The target is RNA polymerase subunit sigma-70 from Clostridium, possibly a single domain of it.

Target sequence: MCAKTELLNYKNYLTEKKILLMELEYYKNDIDSIGTVNYSERVQTSGISDKTANNMFIKDKKLLEIERKINLIDFKINKIKTMLEVLSEDERTVINLLYFSESQLSTTSACMKVGMSRATFYRVKGKALKKLDRFLN

Starting antibody Fv, with its heavy chain (HC) and light chain (LC) each numbered sequentially: VH: EVQLVESGGGLVQPDGSLRLSCAVSGYTYIRVYPWNWIRQAPGKGLEWVASVETDGSTYYNPSVKGRITISRDDSKNTFYLQMNSLRAEDTAVYYCARDNQDLPSSRFDVWGQGTLVTVSS VL: DIQLTQSPSSLSASVGDRVTITCRASQSILDSWADELNWYQQKPGKAPKLLIYAAIMLRSGVPSRFSGSGSGTDFTLTISSLQPEDFATYYCQQSYSTPYTFGQGTKVEIK

Co-folded model of the target and the binder:
């Protein structure tokens, strides 16, 4: 995986994390009321079915799976942020303009914003991506 | 579109108490972002008051620590500022704001219109 | 605590003028990702509006005549050609560490 591809994936990682957090909230709050509200009464009647106990186990497994996915996404996000520490000020500025802006800028607009020639801009970008590639297997 | 609406401002006597609310709407769950209160005394600049983070941790300006509590209610998609032992210098417009951390820099990208708190006898 | 000092405190300018506002932090606010410096515009009776984040990044929907520059401790907001709607007060703000702080503001008035 090259640095350019991973940087382009950053916003997708953010979106995926937001979706997973919404799913986590759904499963935490939408626990089957039969399985949670009246558990002690159902145990007292010895009426807990294998299906009811299995459903509670499946929901617990689902919550753990969602949490594991969130942790993996957080690792990917934090790895990207940490890799940026190796960049010089100019390199960081170029990378932030190209990959971490709310608006997508053309190379011409980005050059004008930072006061660089196109040649300098491409050299700084290439140098930055080469540095970041070292941390991506 | 995310919208924030403050309520609960008004006139209060010194040493009084007041609770401000900020209702969050526009398909945004309040647990996804940190939330903040910022105030502005009449004719003065902006002052950050408090924040509540996604994990529930809270942080306060030293000027208000011990008198003011920020909290949130995820089920109502609303967060609050409880203000106690109010002083004349707490007179200000109080804004609620979202702290967006998705891109570089934590930034207040959405604000409410503000609610006025006046502390006078 | 990190103090932000804006200069000037106020200025008078005409439509079409180039306006420059500076913000100086009492210590570096550059973290591993970017400078934690934001710029806001506030008109009388209105809430502040975010213009620039991470010192240099233009918020979506903000006119391209606004630009930010600087890093570390010294930052600048520039309006390349002042428009009638740009007469307002401008604040810098740091989110590097709590307590978060704002500059004292710069009022831009019509000449």
């Amino acid at each position: 995986m090259c640095a350019k591809t991973e940087l382009l994936n950053y916003k997708n990682y953010l979106t995926e994390k937001k979706i997973l957090l919404m799913e986590l909230e759904y499963y935490k709050n939408d626990i089957d009321s039969i399985g949670t509200v009246n558990y002690s009464e159902r145990v007292q009647t010895s009426g807990i079915s294998d299906k009811t106990a299995n459903n509670m186990f499946i929901k617990d497994k689902k919550l753990l799976e969602i949490e594991r996915k969130i942790n993996l996404i957080d690792f990917k996000i934090n790895k990207i942020k940490t890799m940026l520490e190796v960049l010089s000020e100019d390199e960081r500025t170029v990378i932030n303009l190209l990959y971490f802006s709310e608006s997508q800028l053309s190379t011409t607009s980005a050059c004008m914003k930072v006061g660089m020639s196109r040649a300098t801009f491409y050299r700084v970008k290439g140098k930055a991506l080469k540095k970041l590639d070292r941390f991506l297997n | 579109e995310v919208q924030l609406v403050e309520s609960g401002g008004g006139l209060v006597q010194p040493d009084g108490s007041l609770r401000l609310s900020c209702a969050v709407s526009g398909y945004t769950y309040i647990r996804v972002y940190p939330w903040n209160w910022i105030r502005q005394a009449p004719g003065k600049g902006l002052e950050w008051v408090a924040s509540v983070e996604t994990d529930g941790s809270t942080y306060y300006n030293p000027s208000v620590k011990g008198r003011i509590t920020i909290s949130r209610d995820d089920s109502k998609n609303t967060f609050y500022l409880q203000m106690n032992s109010l002083r004349a210098e707490d007179t200000a417009v109080y804004y609620c704001a979202r702290d967006n951390q998705d891109l570089p820099s934590s930034r207040f990208d959405v604000w409410g219109q503000g609610t006025l708190v006046t502390v006078s006898s | 605590d990190i103090q932000l000092t804006q200069s000037p405190s106020s200025l008078s300018a005409s439509v079409g003028d180039r306006v420059t506002i500076t913000c100086r932090a009492s210590q570096s606010i550059l973290d591993s990702w970017a400078d934690e410096l934001n710029w806001y515009q506030q008109k009388p009776g209105k809430a502040p509006k975010l213009l620039i984040y991470a010192a240099i990044m233009l918020r979506s929907g903000v006119p391209s005549r606004f630009s930010g520059s600087g890093s570390g401790t010294d930052f600048t907001l520039t309006i390349s050609s002042l428009q009638p709607e740009d007469f307002a007060t401008y604040y810098c703000q740091q989110s590097y560490s709590t307590p978060y702080t704002f500059g004292q503001g710069t009022k831009v008035e019509i000449k």

All structures and binding changes described here are computational predictions, not experimental observations.

## Mutant 1: HC 31 and 32

In CDR-H1, HC Arg31 forms a salt bridge with target Glu25, and HC Val32 rests against target Lys18. What happens with HC R31N and HC V32E?

Result: The modelled interface deteriorates sharply, and the starting design remains the current lead. No reliable binding mode is predicted, so the new contacts are unknown. Glutamate might seem a natural partner for target Lys18, but any attraction may be outweighed by losing the salt bridge and valine's nonpolar contact.

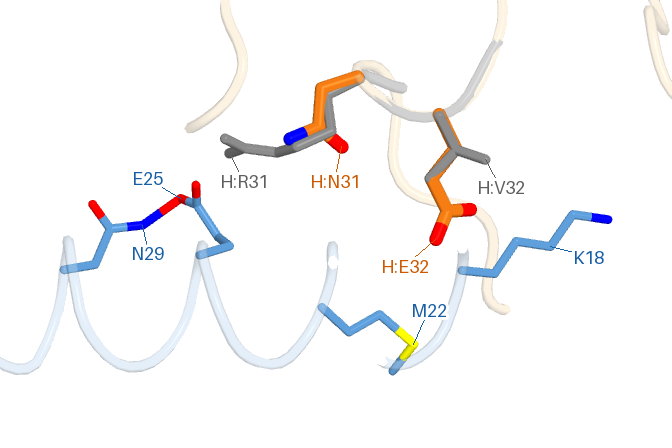
HC R31N and V32E are overlaid on the earlier pose near target Lys18, Met22 and Glu25, with old side chains in gray, new ones in orange and target residues in blue. Each close-up shows one of several predicted models, with close polar atoms joined by dashes; the discussion ignores those that don't recur across predictions.

## Mutant 2: HC 31 and LC 32

HC R31Y replaces the arginine paired with target Glu25 with an aromatic residue. LC S32G, in CDR-L1, removes a side chain that touches target Glu85. How does this pair fare?

Result: The modelled interface is essentially unchanged, and the current lead stays. HC Tyr31 lies against target Leu21, Met22 and Glu25, while LC Gly32 only grazes the target. Elsewhere, LC Ile56 loses target Leu97, LC Ser71 loses its hydrogen bond to target Glu89, and HC Asp74 meets the similarly charged target Glu25. The broader packing may roughly balance these costs.

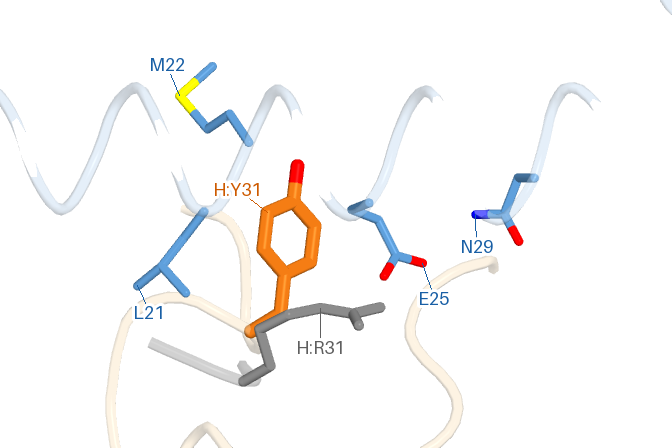
HC R31Y is shown with target Leu21, Met22, Glu25 and Asn29.

## Mutant 3: HC 31 and LC 31

HC R31Y again gives up the salt bridge to target Glu25. This time it comes with LC D31N, which neutralizes a CDR-L1 aspartate that brushes target Arg92. What is the effect?

Result: The modelled interface improves, and both substitutions enter the current lead. HC Tyr31 again covers target Leu21, Met22 and Glu25, while LC Asn31 makes no lasting contact. HC Asp74 still approaches target Glu25, but the LC contacts lost in mutant 2 survive. A ring plausibly suits this partly hydrophobic helix face, although neither substitution is tested alone.

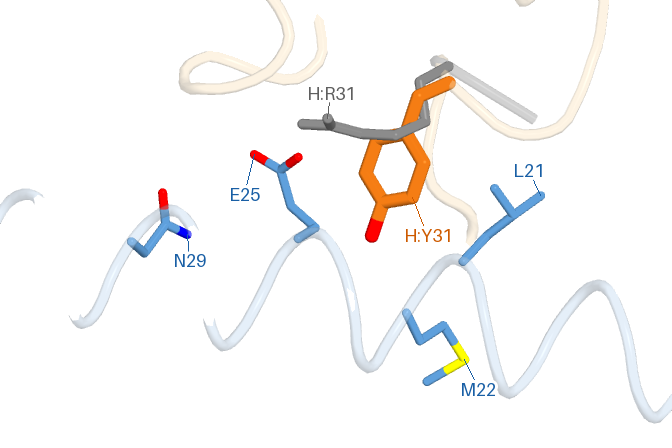
HC R31Y appears beside target Leu21, Met22 and Glu25.

## Mutant 4: HC 33 and LC 30

HC Tyr33 in CDR-H1 hydrogen-bonds to target Lys18, and LC Leu30 in CDR-L1 lightly touches target Arg92. What follows from HC Y33R with LC L30Y?

Result: The modelled interface deteriorates severely, and the mutant is dropped. The antibody cannot be placed with confidence. Arginine may repel target Lys18 where tyrosine offers a hydrogen bond, though the added bulk at LC 30 could also contribute.

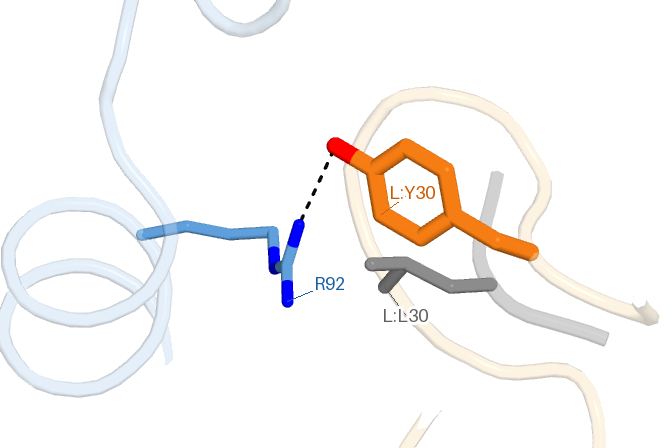
LC L30Y is shown with target Arg92.

## Mutant 5: HC 103 and 104

In CDR-H3, HC Leu103 lies along the target loop of Phe100, Ser101 and Glu102, and HC Pro104 also touches target Phe100. How does the design respond to HC L103Q and HC P104F?

Result: With no dependable pose predicted, the modelled interface deteriorates greatly, and the current lead stands. Glutamine is probably a poorer neighbour for an aromatic ring than leucine is, and exchanging proline for phenylalanine may both loosen and crowd the antibody loop.

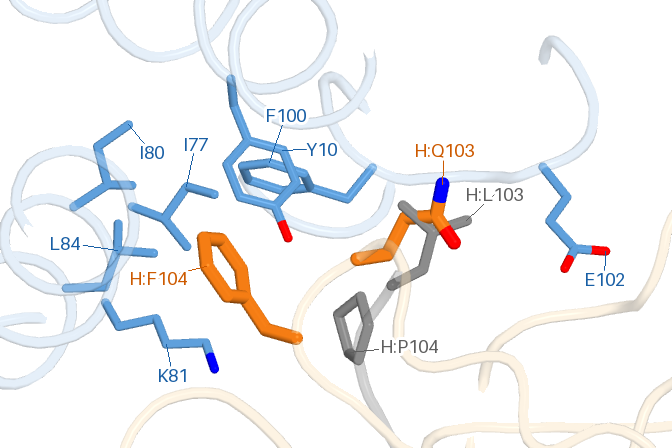
HC L103Q and P104F are drawn among target Tyr10, Lys81, Leu84, Phe100 and Glu102.

## Mutant 6: LC 32 and 53

LC Ser32 touches target Glu85. The framework residue LC Tyr53 rests on target Glu102 and hydrogen-bonds to its backbone. What do LC S32R and LC Y53P do?

Result: The modelled interface deteriorates markedly, so neither is kept. No convincing complex emerges. Proline cannot supply tyrosine's hydrogen bond and may distort the framework beside CDR-L2. Arginine could in principle pair with target Glu85, but may be too large for this position.

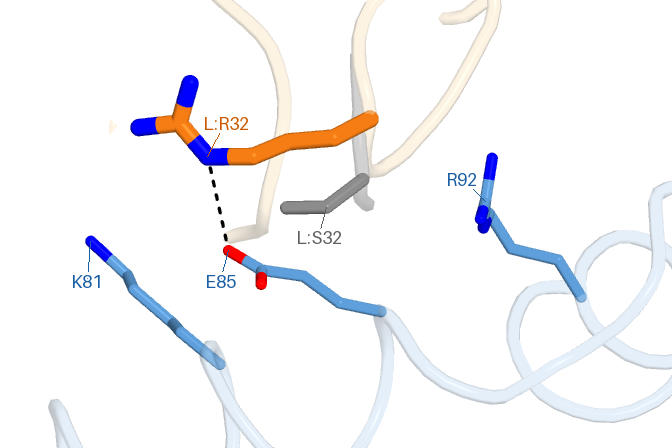
LC S32R is shown near target Lys81, Glu85 and Arg92.

## Mutant 7: LC 32 and 33

In CDR-L1, LC Trp33 contacts target Tyr10, Lys81, Leu84 and Phe100, and hydrogen-bonds to target Asn96 through both side chain and backbone. Its neighbour LC Ser32 touches target Glu85. What comes of LC S32G with LC W33Y?

Result: The modelled interface improves, making this mutant the current lead. LC Tyr33 keeps the packing against target Lys81 and Leu84 and the backbone bond to target Asn96. LC Gly32 only skims target Leu84 and Glu85.

The CDR-H3 contacts also shift. HC Leu103 leaves target Glu102, packs against target Tyr10 and Lys81, and bonds to target Tyr10 through its backbone. HC Asp102 loses its own backbone bond to that tyrosine and its salt bridge to target Lys18. The smaller LC residues may make room for HC Leu103 to settle in, but their separate roles are unresolved.

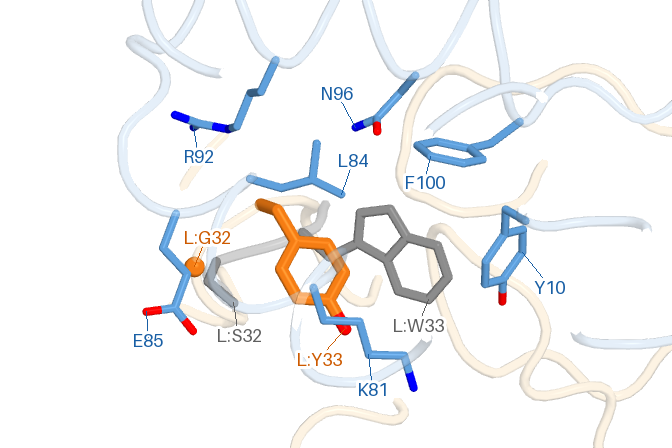
LC S32G and W33Y appear with target Tyr10, Lys81, Leu84, Glu85, Asn96 and Phe100.

## Mutant 8: HC 107 and LC 32

HC Arg107 in CDR-H3 forms a salt bridge with target Glu102, while LC Gly32 sits at the edge of target Leu84 and Glu85. How do HC R107K and LC G32D fare?

Result: The modelled interface deteriorates steeply, leaving the current lead in place. There is no trustworthy pose to inspect. Aspartate may be repelled by target Glu85, and lysine, though still positive, may not match arginine's reach and hydrogen-bonding geometry.

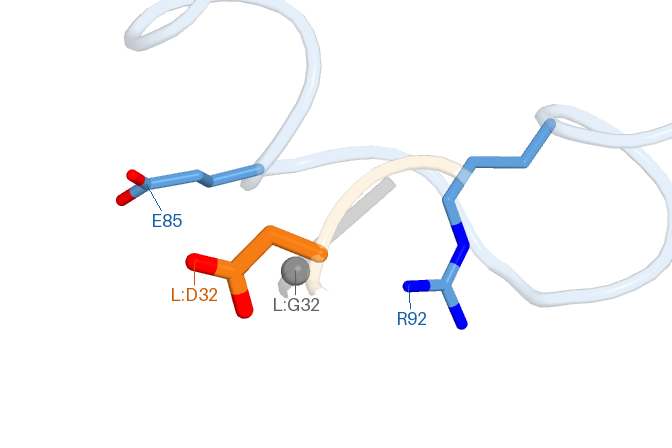
LC G32D is drawn with target Glu85 and Arg92.

## Mutant 9: HC 103 and 104

HC Leu103 now sits among target Tyr10, Lys81, Leu84 and Phe100, and HC Pro104 touches target Asn96. What is the effect of HC L103F with HC P104G?

Result: The modelled interface deteriorates badly, and both are discarded. The prediction finds no reliable placement. Phenylalanine preserves hydrophobic character but may not fit leucine's space, while glycine may let a loop constrained by proline become too flexible.

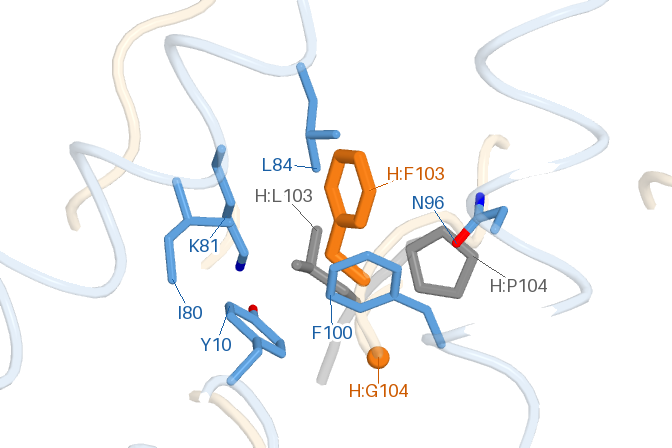
HC L103F and P104G are shown among target Tyr10, Lys81, Leu84, Asn96 and Phe100.

## Mutant 10: HC 33 and 107

HC Tyr33 hydrogen-bonds to target Lys18, and HC Arg107 pairs with target Glu102. What happens when HC Y33E and HC R107D make both positions acidic?

Result: The current lead stays, as the modelled interface deteriorates sharply and the binding mode becomes uncertain. Reversing the charge at HC 107 probably turns attraction into repulsion. Glutamate at HC 33 complements target Lys18 in charge, but lacks tyrosine's ring and length.

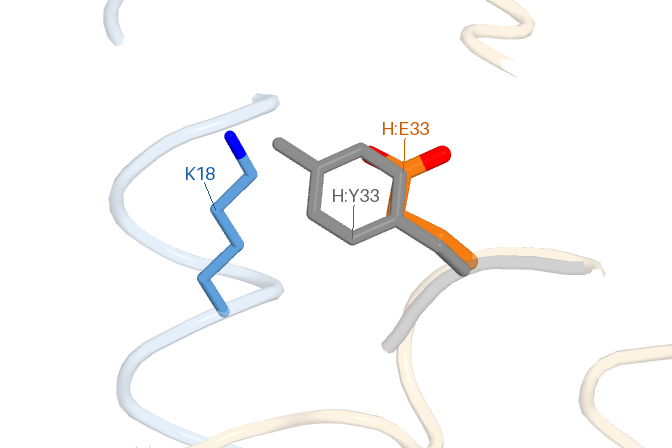
HC Y33E is overlaid on the earlier pose beside target Lys18.

## Mutant 11: HC 29 and LC 53

HC Tyr29 in CDR-H1 leans on target Met22, and LC Tyr53 both touches target Glu102 and bonds to its backbone. What do HC Y29R and LC Y53M bring?

Result: The modelled interface deteriorates greatly, and the pair is set aside. HC Arg29 hardly reaches target Met22, and LC Met53 touches target Glu102 without the hydrogen bond. HC Leu103 also loses target Leu84, HC Pro104 loses target Asn96, and LC Ser71 loses a hydrogen bond to target Arg92. These scattered losses suggest that one or both tyrosines help position the whole antibody.

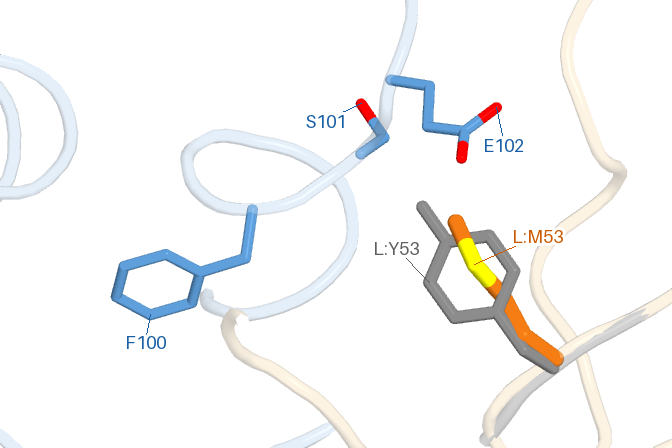
LC Y53M appears with target Phe100, Ser101 and Glu102.

## Mutant 12: HC 29 and LC 32

HC Y29F removes the hydroxyl from the ring resting on target Met22. LC G32S restores serine where glycine grazes target Leu84 and Glu85. How does the design respond?

Result: The modelled interface deteriorates by a wide margin, so the current lead holds. HC Phe29 still contacts target Met22, and LC Ser32 touches target Glu85. LC Ile56 loses target Thr93, and LC Ser71 loses its bond to target Arg92. These modest differences do not readily explain so large a decline, particularly as earlier leads tolerate LC Ser32.

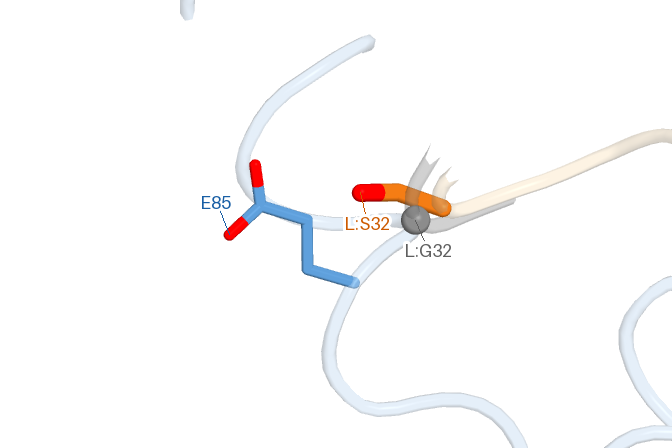
LC G32S is shown beside target Glu85.

## Mutant 13: HC 101 and 104

In CDR-H3, HC Gln101 makes glancing contact with target Tyr10, and HC Pro104 rests on target Asn96. What follows from HC Q101M and HC P104Q?

Result: The modelled interface deteriorates severely, with no credible complex predicted, and neither substitution is retained. Every mutant replacing HC Pro104 shares this fate, suggesting that proline shapes the loop, although each also carries another substitution.

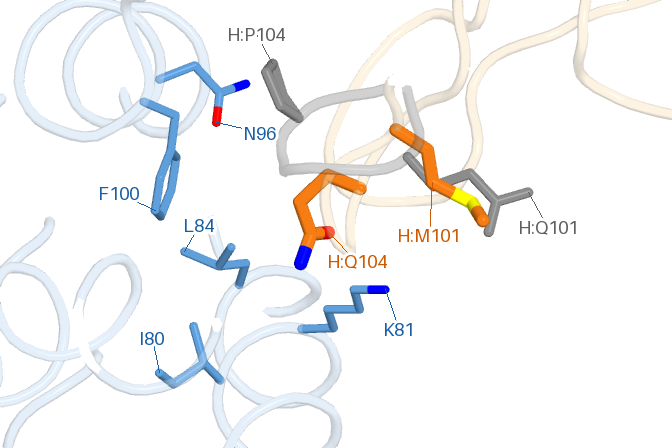
HC Q101M and P104Q are overlaid on the earlier pose with target Lys81, Leu84, Asn96 and Phe100.

## Mutant 14: HC 103 and 107

HC Leu103 packs among target Tyr10, Lys81, Leu84 and Phe100, and HC Arg107 bridges to target Glu102. What comes of HC L103N with HC R107F?

Result: The modelled interface deteriorates heavily, and the current lead is unchanged. HC Asn103 bonds to the backbone of target Phe100 but loses leucine's packing, and HC Phe107 finds no stable partner. HC Asp102 regains its salt bridge to target Lys18 while losing target Leu14, and HC Pro104 moves from target Asn96 to Tyr10. The new contacts apparently cannot make up for the lost hydrophobic packing and arginine salt bridge.

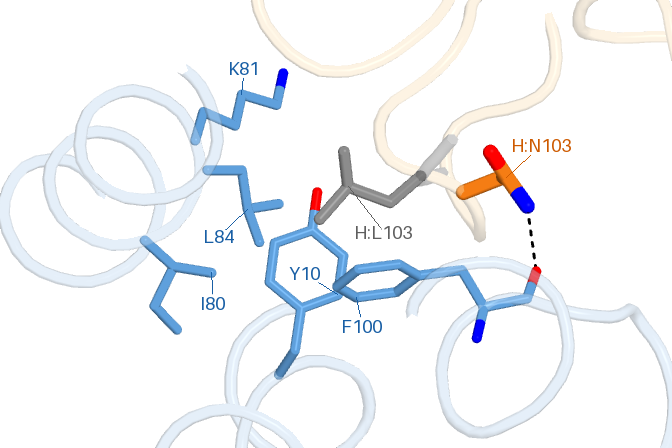
HC L103N is drawn among target Tyr10, Ile80, Lys81, Leu84 and Phe100.

## Mutant 15: HC 99 and 102

In CDR-H3, HC Asp99 has no persistent target contact, and HC Asp102 touches target Leu14. What is the effect of HC D99F with HC D102E?

Result: The modelled interface improves, and both join the current lead. HC Glu102 keeps the contact with target Leu14 and forms a salt bridge with target Lys18, although LC Ile56 loses target Leu97. Glutamate's extra methylene plausibly lets it reach both partners. HC Phe99 makes no steady contact, but could contribute indirectly through loop shape.

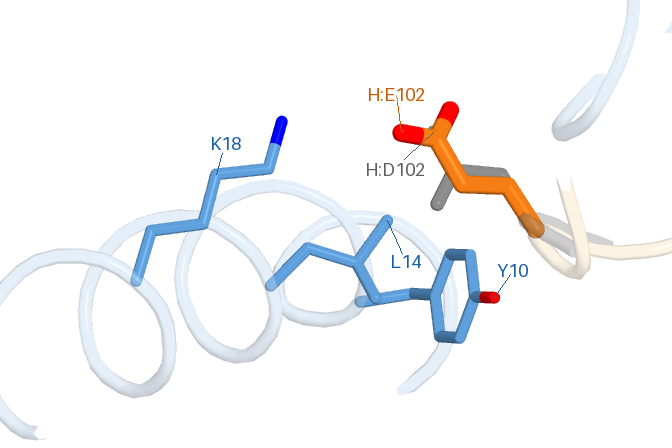
HC D102E is shown with target Tyr10, Leu14 and Lys18.

## The resulting design

Mutant 15 is the best design overall, carrying HC R31Y, D99F and D102E with LC D31N, S32G and W33Y. Its modelled interface improves greatly on the starting one and is predicted with confidence.

Final sequence: VH: EVQLVESGGGLVQPDGSLRLSCAVSGYTYIYVYPWNWIRQAPGKGLEWVASVETDGSTYYNPSVKGRITISRDDSKNTFYLQMNSLRAEDTAVYYCARFNQELPSSRFDVWGQGTLVTVSS VL: DIQLTQSPSSLSASVGDRVTITCRASQSILNGYADELNWYQQKPGKAPKLLIYAAIMLRSGVPSRFSGSGSGTDFTLTISSLQPEDFATYYCQQSYSTPYTFGQGTKVEIK

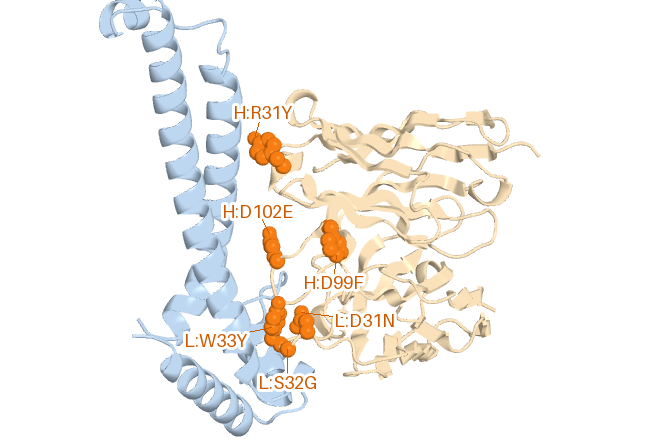
The whole final complex shows the target in pale blue and the binder in pale orange, with side chains that differ from the start as orange spheres.

## What this target wants

Because the substitutions come in pairs, preferences at single positions are inferences. Along the target helix from Leu14 to Glu25, the predictions favor tyrosines at HC 29 and 31 over the patch around target Met22, with HC Val32 packed alongside. They also favor HC Tyr33 as a hydrogen-bond partner for target Lys18, and an acid at HC 102 long enough to reach that lysine.

Around target Tyr10, Lys81, Leu84, Asn96 and Phe100, the favored arrangement is leucine at HC 103, proline at HC 104, glycine at LC 32 and tyrosine at LC 33. Fit between the loops seems to matter more than side-chain size. Nearby, LC Ile56 and Met57 supply nonpolar packing. At target Glu102, the predictions favor a salt bridge from HC Arg107 and a hydrogen bond from LC Tyr53, supported by LC Arg59 and the backbone of LC Ser60.

The predictions disfavor mutants that put a positive charge beside target Lys18 or an acid beside target Glu85 or Glu102. They also argue against polar or bulkier residues at HC 103, and against replacing HC Tyr29, HC Pro104, HC Arg107 or LC Tyr53.